An exposed protein edge that mixes charged side chains, greasy ones and backbone groups poses a chemical problem: a binder must displace water from it and repay the cost for every polar group it buries. Here that edge belonged to the Thermoprotei UPF0201 protein GU361_03615, and the binder was a nanobody. All structures and binding effects described here were predicted by computer, not measured in a laboratory.

Target sequence: MQWRVIVEVPLRKTEDEGKILELINKIMDPDEVTIEESGVEKVVIAKARCLSSLSKLFSSLRRERILDATRKRLRSGVKGDTIIFMIHKQALVVGRVSLVDDIRESPLGAVVVKIQYPDPMKVIDWLAPPTSQGKPIYQGGLPENDCVS

Starting nanobody: QVQLQESGGGLVQAGDSLRLSCAASGRTSSINSMGWFRQAPGKEREFVAGINLRYPIFHYADFVKGRFTISRDNVKNTVYLQMNSLKPEDTAVYYCAASRREFFSSDEEKIDYWGQGTQVTVSS

Computed backbone of the complex, before any changes:
Amino acid sequence: MQWRVIVEVPLRKTEDEGKILELINKIMDPDEVTIEESGVEKVVIAKARCLSSLSKLFSSLRRERILDATRKRLRSGVKGDTIIFMIHKQALVVGRVSLVDDIRESPLGAVVVKIQYPDPMKVIDWLAPPTSQGKPIYQGGLPENDCVS
Amino acid sequence: QVQLQESGGGLVQAGDSLRLSCAASGRTSSINSMGWFRQAPGKEREFVAGINLRYPIFHYADFVKGRFTISRDNVKNTVYLQMNSLKPEDTAVYYCAASRREFFSSDEEKIDYWGQGTQVTVSS
């Protein structure tokens, strides 16, 4: 099954799976959650069929007034049909979306977000449109075919 | 009191597939997750896979590597383990297990109920 959104969060031995799911739910509504082991570490992987599963992230970016910075980070994270970016894990625990470029900025690992769409710029224009004085100049709509078939 | 009944074990050739089933009966409202452990001759029992009975929350051991898939019957308290590309090292007694926890634990000490086990033998 193909996915539009994949969020991966490292689960440290001292951390609770339920707390990691709560963390993920602050930015997305998953259709499926899998806990996978990678050596001595575990990773919680949340997947969603639709871009609209990111409505909480969409709202958080506007509330935190970080659209310009987010747009730059998302554009730099485009690889083919996939946008990859990272969110600070501990900041997200308290509900604050803070994007990071370096895994070392997030001591317990980063929340890795992967978005798959044939035209990534349409997703970026939806999530983080260009702004003037903190307000979007152009409000892009949710892309067509936001769900995988 | 919850009772677990496994079925589907047997003797197969390397490369074959098998599907194990486990049906839960009794006070099943008290359990929230089910899964499988296995024990090969001379080895300790090890976690294989687990699933939440109500939500699509899955847990797989590292060695599974996509060869095994756990699923459930949405109407019954029954779980399945689809085992593909079987190898001789998969030979073991497979135990169904159930837990009150939402996340099926790989730690057998956190398991609340156990089945009697079903033998899977994979010949080369």

Numbering ran sequentially along each chain, not by an antibody scheme. The target's site comprised a strand from Asp31 to Ser38 and a helix bearing Glu17, Gly18 and Leu21. The binder's CDR2 loop and adjoining framework paired with the strand through backbone hydrogen bonds, while its CDR3 loop reached the helix. Each design was compared with the baseline, the best sequence so far, initially the starting nanobody.

## Design 1: position 106

Owing to p.Ser106Gly, the complex was predicted to weaken greatly. The binder's Ser106, in CDR3, had only grazed the target's Glu37 and Lys42, and the variant could not be placed reliably. So faint a contact explained little, though glycine may have loosened the loop.

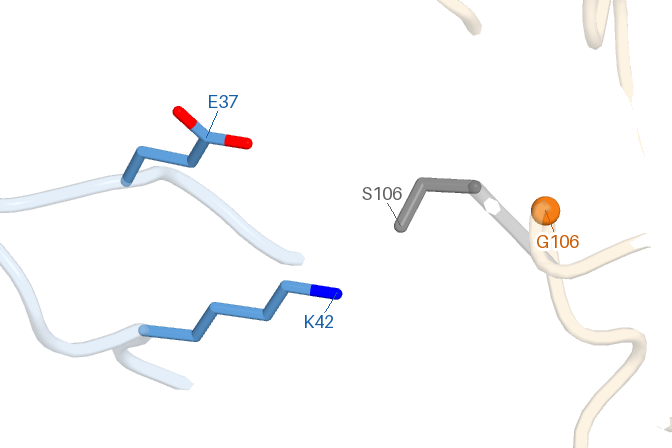
The p.Ser106Gly substitution near target Glu37 and Lys42, with the old side chain gray, the new one orange and target residues blue. The close-ups each come from a single predicted structure, whose polar contacts are dashed; the discussion ignores those that don't recur across predictions.

## Design 2: position 106

The predicted binding call for p.Ser106Asp was a large loss. No dependable binding geometry emerged. Replacing a neutral hydroxyl with a carboxylate may have repelled the target's Glu37, despite the nearby Lys42.

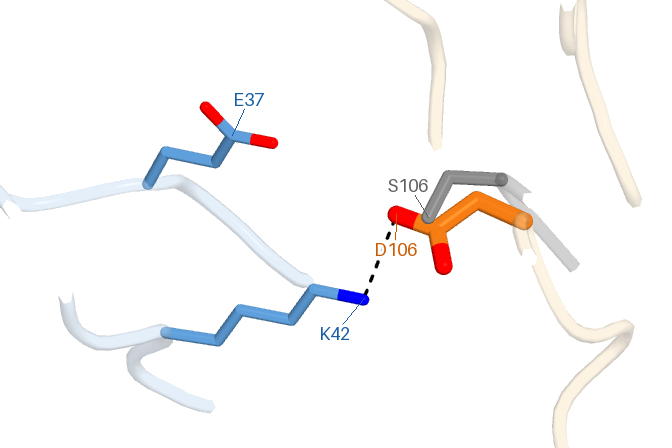
The p.Ser106Asp substitution beside target Glu37 and Lys42.

## Design 3: positions 56, 58, 59 and 103

The p.Pro56Lys + p.Phe58Tyr + p.His59Lys + p.Phe103Ile variant was predicted to be a far better binder, and it became the baseline.

In CDR2, Lys56 kept proline's packing on the target's Glu32 and its backbone bond to Val33. Tyr58 kept the Glu32 contact and backbone bonds to Val33 and Ile35, but lost Thr34. Where His59 had hydrogen-bonded to Glu37, Lys59 formed salt bridges with Glu17 and Glu37, still resting on Ile35. In CDR3, Ile103 retained phenylalanine's contacts with Glu17, Leu21 and Ile35, but not Gly18.

The binder's framework residues Tyr60 and Asp62 also gained backbone bonds to target Glu37, and Asp62 shifted its packing from Glu37 to Ser38. Charge pairing and longer strand pairing plausibly helped, but this design alone could not apportion credit.

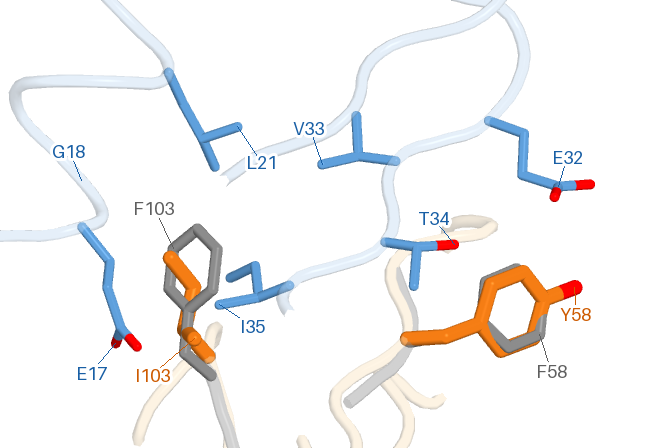
The p.Phe103Ile and p.Phe58Tyr substitutions with target Glu17, Gly18, Leu21 and Glu32 through Ile35.

## Design 4: position 58

The binder was changed by p.Tyr58Trp, and severe impairment of binding was predicted. Tyr58 had lain against the target's Glu32 while pairing with the strand, whereas the variant's placement was uncertain. The larger indole may not have fitted beside the paired backbones.

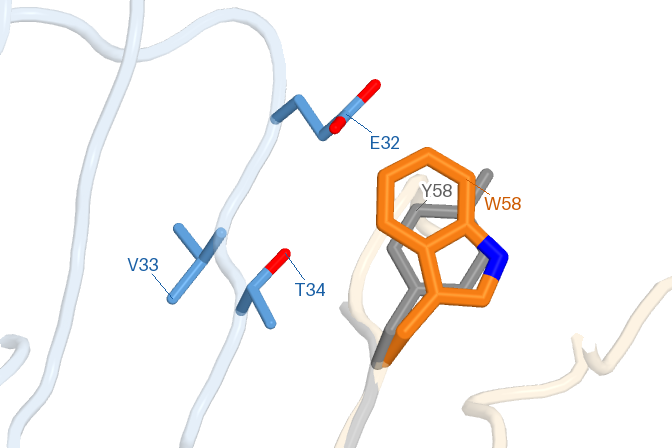
The p.Tyr58Trp variant laid onto the earlier pose, with target Glu32, Val33 and Thr34.

## Design 5: positions 56, 57, 58 and 106

Once p.Lys56Ile + p.Ile57Gly + p.Tyr58His + p.Ser106Leu was made, the modelled grip was much looser than the baseline's, with no convincing pose. Glycine removed the side chain covering the target's Val33, and leucine lacked the hydroxyl through which Ser106 now bonded to Glu37. Both binder residues touching Glu32 changed too, so no single cause could be assigned.

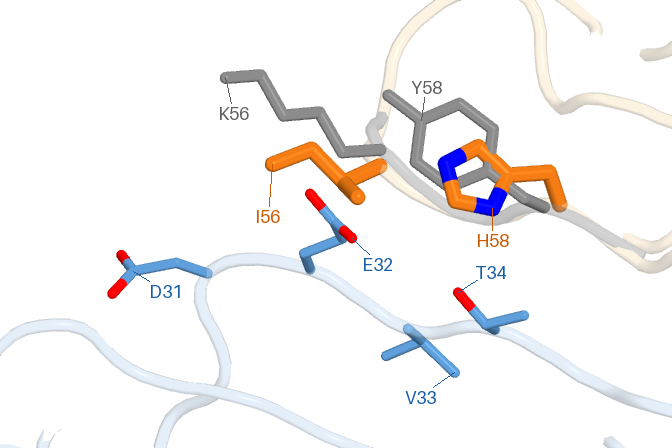
The p.Tyr58His and p.Lys56Ile substitutions laid onto the earlier pose, with target Asp31 through Thr34.

## Design 6: position 59

One would expect the p.Lys59His variant to bind much more weakly than the baseline. Histidine still touched the target's Ile35, but the salt bridges to Glu17 and Glu37 vanished, as did the backbone bond from binder Asp62 to Glu37. New contacts, including a salt bridge from binder Arg101 to target Asp16, did not compensate. This isolated reversal suggested that lysine's reach and charge mattered, histidine being shorter and mostly neutral.

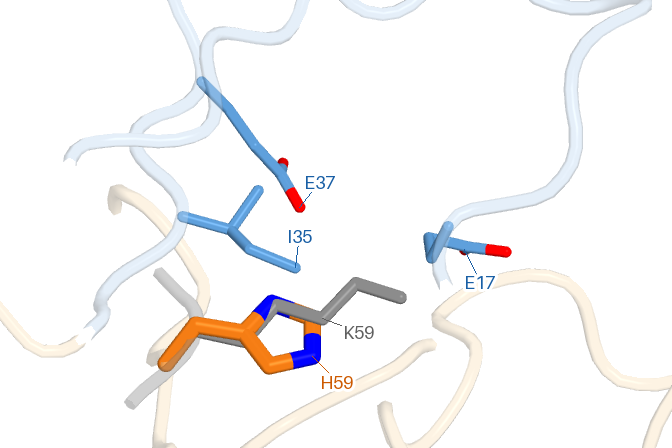
The p.Lys59His substitution with target Glu17, Ile35 and Glu37.

## Design 7: position 59

Owing to p.Lys59Asn, the modelled complex weakened sharply, and its geometry became unreliable. Asparagine, short and uncharged, could not reproduce lysine's salt bridges to the target's glutamates. Polarity alone apparently did not suffice.

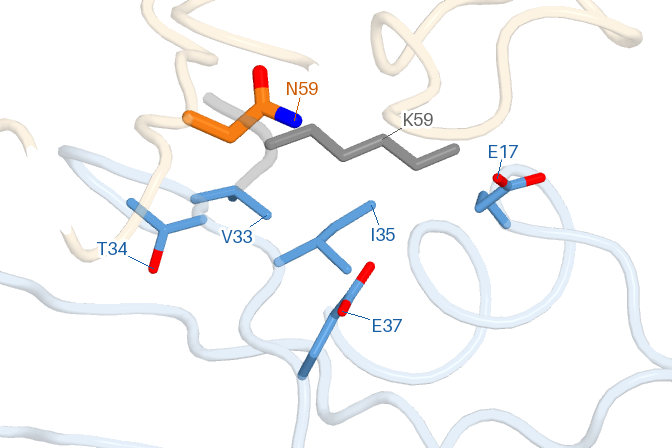
The p.Lys59Asn substitution with target Glu17, Val33, Thr34, Ile35 and Glu37.

## Design 8: positions 56, 58, 59 and 103

The computed binding call for p.Lys56Arg + p.Tyr58Val + p.Lys59Val + p.Ile103Ser was a heavy loss, without a trustworthy pose. Arginine preserved the charge at 56, but the binder gave up its ring at 58, its cation at 59 and its hydrophobic cover for target Leu21. Any of these changes could have contributed.

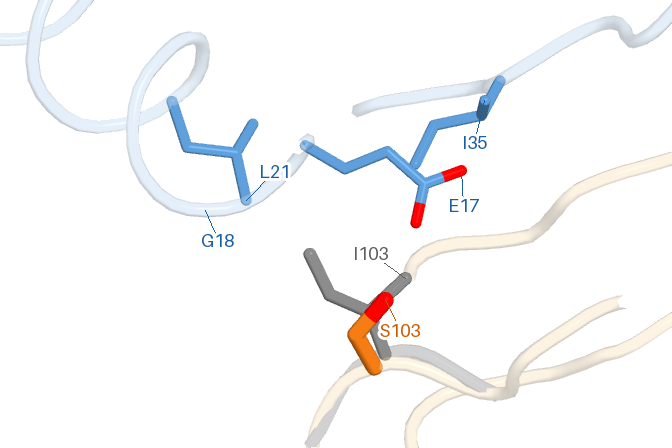
The p.Ile103Ser substitution laid onto the earlier pose, with target Glu17, Gly18, Leu21 and Ile35.

## Design 9: position 103

The p.Ile103Phe variant was predicted to be a far worse binder than the baseline. Ile103 had nestled against the target's Glu17, Leu21 and Ile35, but restoring phenylalanine left no well-defined complex. A broad, flat ring apparently suited this patch less than a compact branched chain, although the starting nanobody had accommodated it.

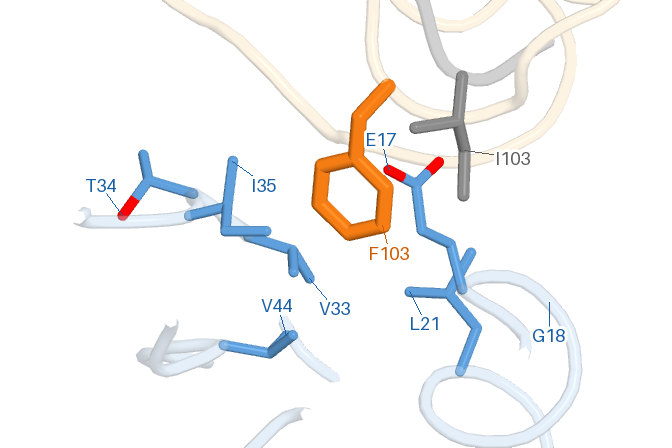
The p.Ile103Phe substitution amid target Glu17, Gly18, Leu21, Ile35 and neighbors.

## Design 10: position 99

The binder was changed by p.Ser99Thr, and enhanced binding was predicted, making this the baseline. Neither residue at this CDR3 position touched the target consistently, so contacts did not explain the gain. Threonine's branching might have steadied the loop.

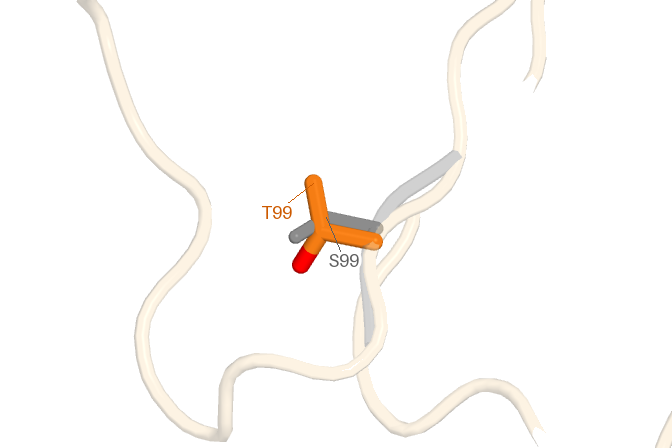
The p.Ser99Thr substitution, with no target residue close enough to draw.

## Design 11: positions 56, 58, 103 and 106

With p.Lys56Thr + p.Tyr58Phe + p.Ile103Phe + p.Ser106Asp in place, the predicted grip loosened drastically, and the binder could not be positioned with confidence. Both residues touching the target's Glu32 changed, a ring returned beside Leu21, and an acid replaced the serine bonded to Glu37. The last two substitutions had each fared badly alone, but their shares here remained unresolved.

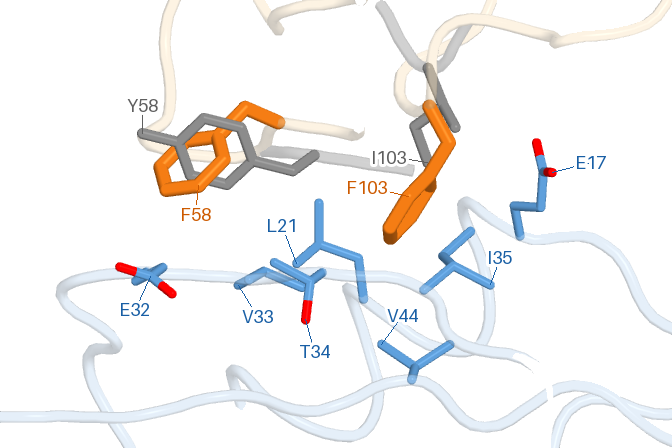
The p.Ile103Phe and p.Tyr58Phe substitutions with target Glu17, Leu21, Glu32 through Ile35 and Val44.

## Design 12: position 55

One would expect the p.Tyr55Arg variant to bind more tightly, and it became the baseline. This CDR2 position made no lasting target contact before or after. Long-range attraction to the acidic site was a possible reason, but no specific interaction accounted for the improvement.

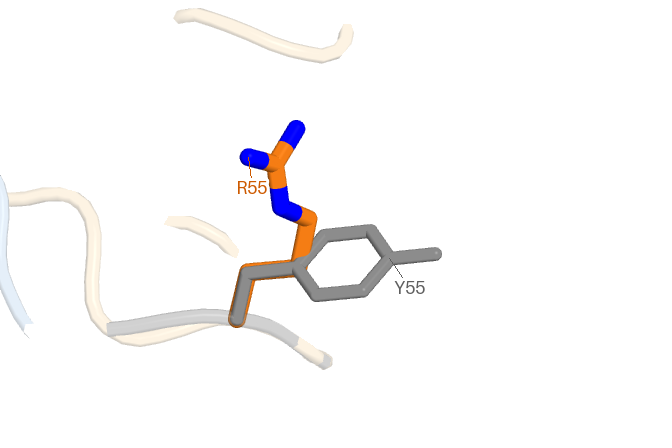
The p.Tyr55Arg substitution, with no target residue near enough to show.

## Design 13: position 56

Owing to p.Lys56Tyr, the complex was computed to weaken considerably. The backbone bond to the target's Val33 survived, but packing on Glu32 disappeared. A flexible, positive chain probably suited this acidic end of the strand better than a bulky ring, even without a salt bridge.

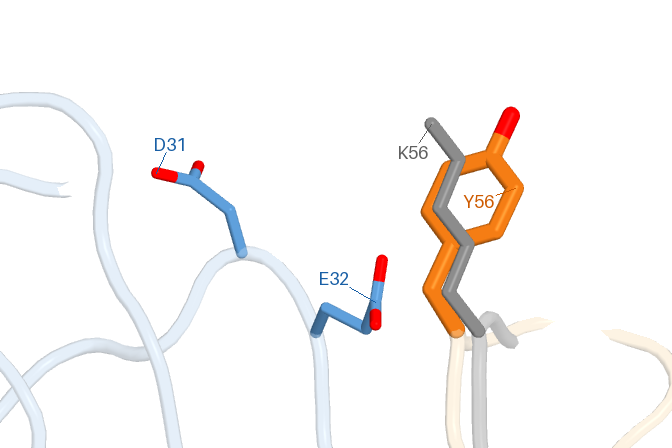
The p.Lys56Tyr substitution near target Asp31 and Glu32.

## Design 14: position 103

The predicted binding call for p.Ile103Gln was a large loss. Glutamine merely brushed the target's Glu17, Gly18 and Leu21 and lost Ile35, while binder Lys59 came near the like-charged target Lys42. A polar amide presumably replaced isoleucine's hydrophobic packing poorly.

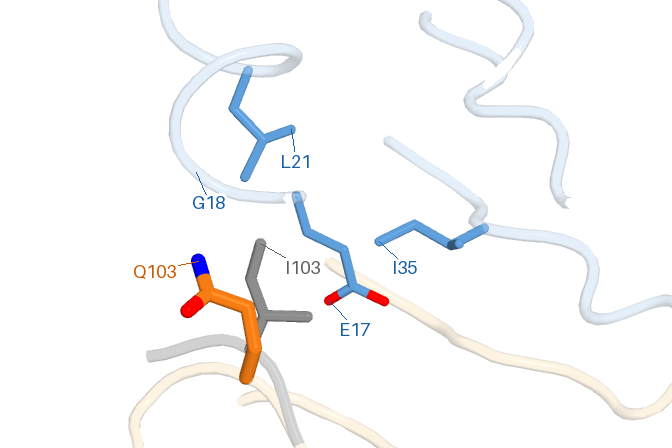
The p.Ile103Gln substitution with target Glu17, Gly18, Leu21 and Ile35.

## Design 15: positions 56, 57, 103 and 106

The p.Lys56Leu + p.Ile57Leu + p.Ile103Leu + p.Ser106Leu variant was modelled as a far worse binder, with no credible placement. It removed a charge near the target's Glu32 and the hydroxyl bonded to Glu37, and reshaped the side chains touching Val33 and Leu21. Whether either isoleucine-to-leucine exchange was tolerable alone remained unknown.

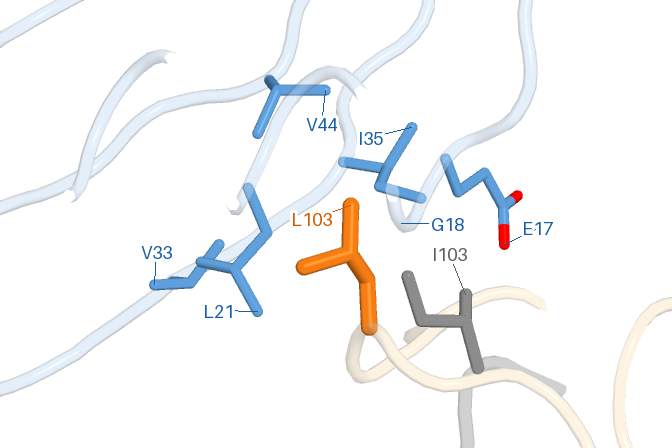
The p.Ile103Leu substitution amid target Glu17, Gly18, Leu21, Val33, Ile35 and Val44.

## Design 16: position 103

The newer baseline was changed by p.Ile103Phe, and impaired binding was predicted, though less severely than in design 9. Phenylalanine kept isoleucine's contacts with the target's Glu17, Leu21 and Ile35 and added Gly18. Touching more residues thus did not ensure a better fit.

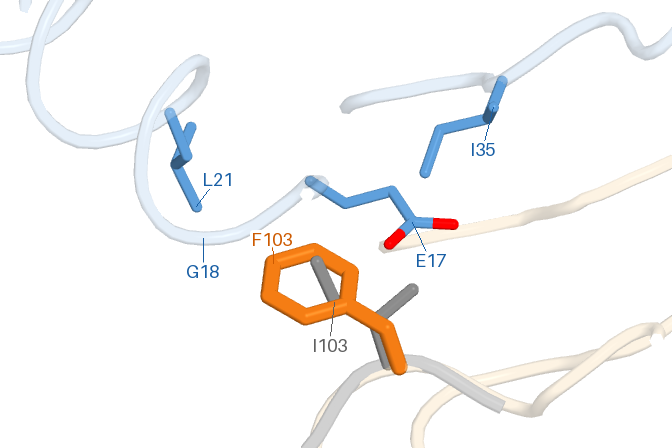
The p.Ile103Phe substitution with target Glu17, Gly18, Leu21 and Ile35.

## Design 17: position 58

Once p.Tyr58Phe was made, the predicted grip was about as tight as the baseline's, and tyrosine was retained. Packing on the target's Glu32 and backbone bonds to Val33 and Ile35 all persisted, suggesting that the hydroxyl was dispensable.

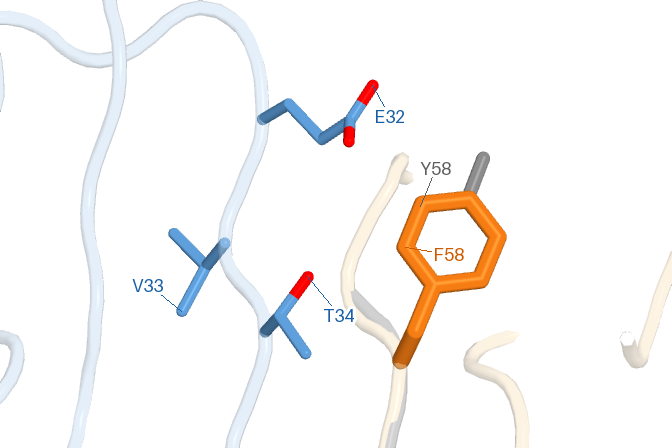
The p.Tyr58Phe substitution with target Glu32, Val33 and Thr34.

## Design 18: position 57

One would expect the p.Ile57Pro variant to bind far more weakly. Ile57 had rested on the target's Val33, and the variant yielded no reliable pose. Proline may have distorted the backbone between the binder's strand-pairing residues 56 and 58.

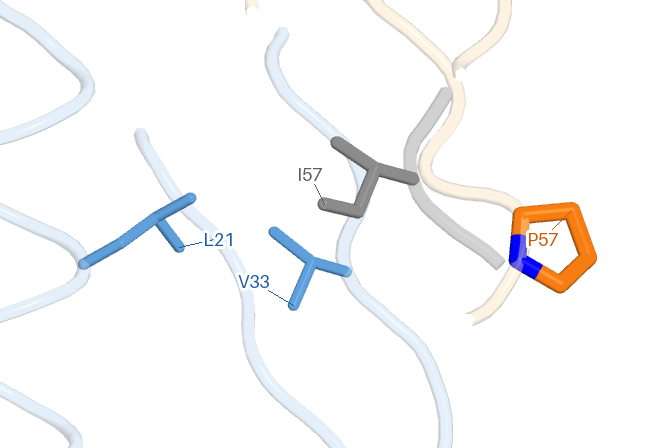
The p.Ile57Pro variant laid onto the earlier pose, with target Leu21 and Val33.

## What the target asked of a binder

The best was design 12, carrying p.Tyr55Arg + p.Pro56Lys + p.Phe58Tyr + p.His59Lys + p.Ser99Thr + p.Phe103Ile. Its interface was modelled confidently, and its predicted binding far surpassed the starting nanobody's.

Final nanobody: QVQLQESGGGLVQAGDSLRLSCAASGRTSSINSMGWFRQAPGKEREFVAGINLRRKIYKYADFVKGRFTISRDNVKNTVYLQMNSLKPEDTAVYYCAATRREIFSSDEEKIDYWGQGTQVTVSS

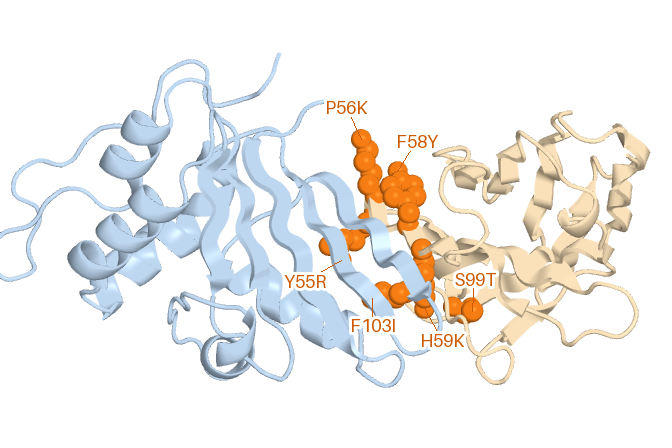
The final complex, with the target pale blue, the binder pale orange and side chains differing from the start as orange spheres.

The predictions favored backbone pairing of binder positions 56, 58, 60 and 62 with the target's Val33, Ile35 and Glu37. Among side chains, they favored lysine at 59 to bridge Glu17 and Glu37, and compact, hydrophobic isoleucine at 103 against Leu21 and Ile35. Lysine at 56 and tyrosine or phenylalanine at 58 suited Glu32, isoleucine at 57 covered Val33, and serine at 106 offered Glu37 a hydroxyl. Arg55 and Thr99 helped without steady contact.

They disfavored tyrosine at 56, proline at 57, tryptophan at 58, histidine or asparagine at 59, phenylalanine or glutamine at 103, and glycine or aspartate at 106.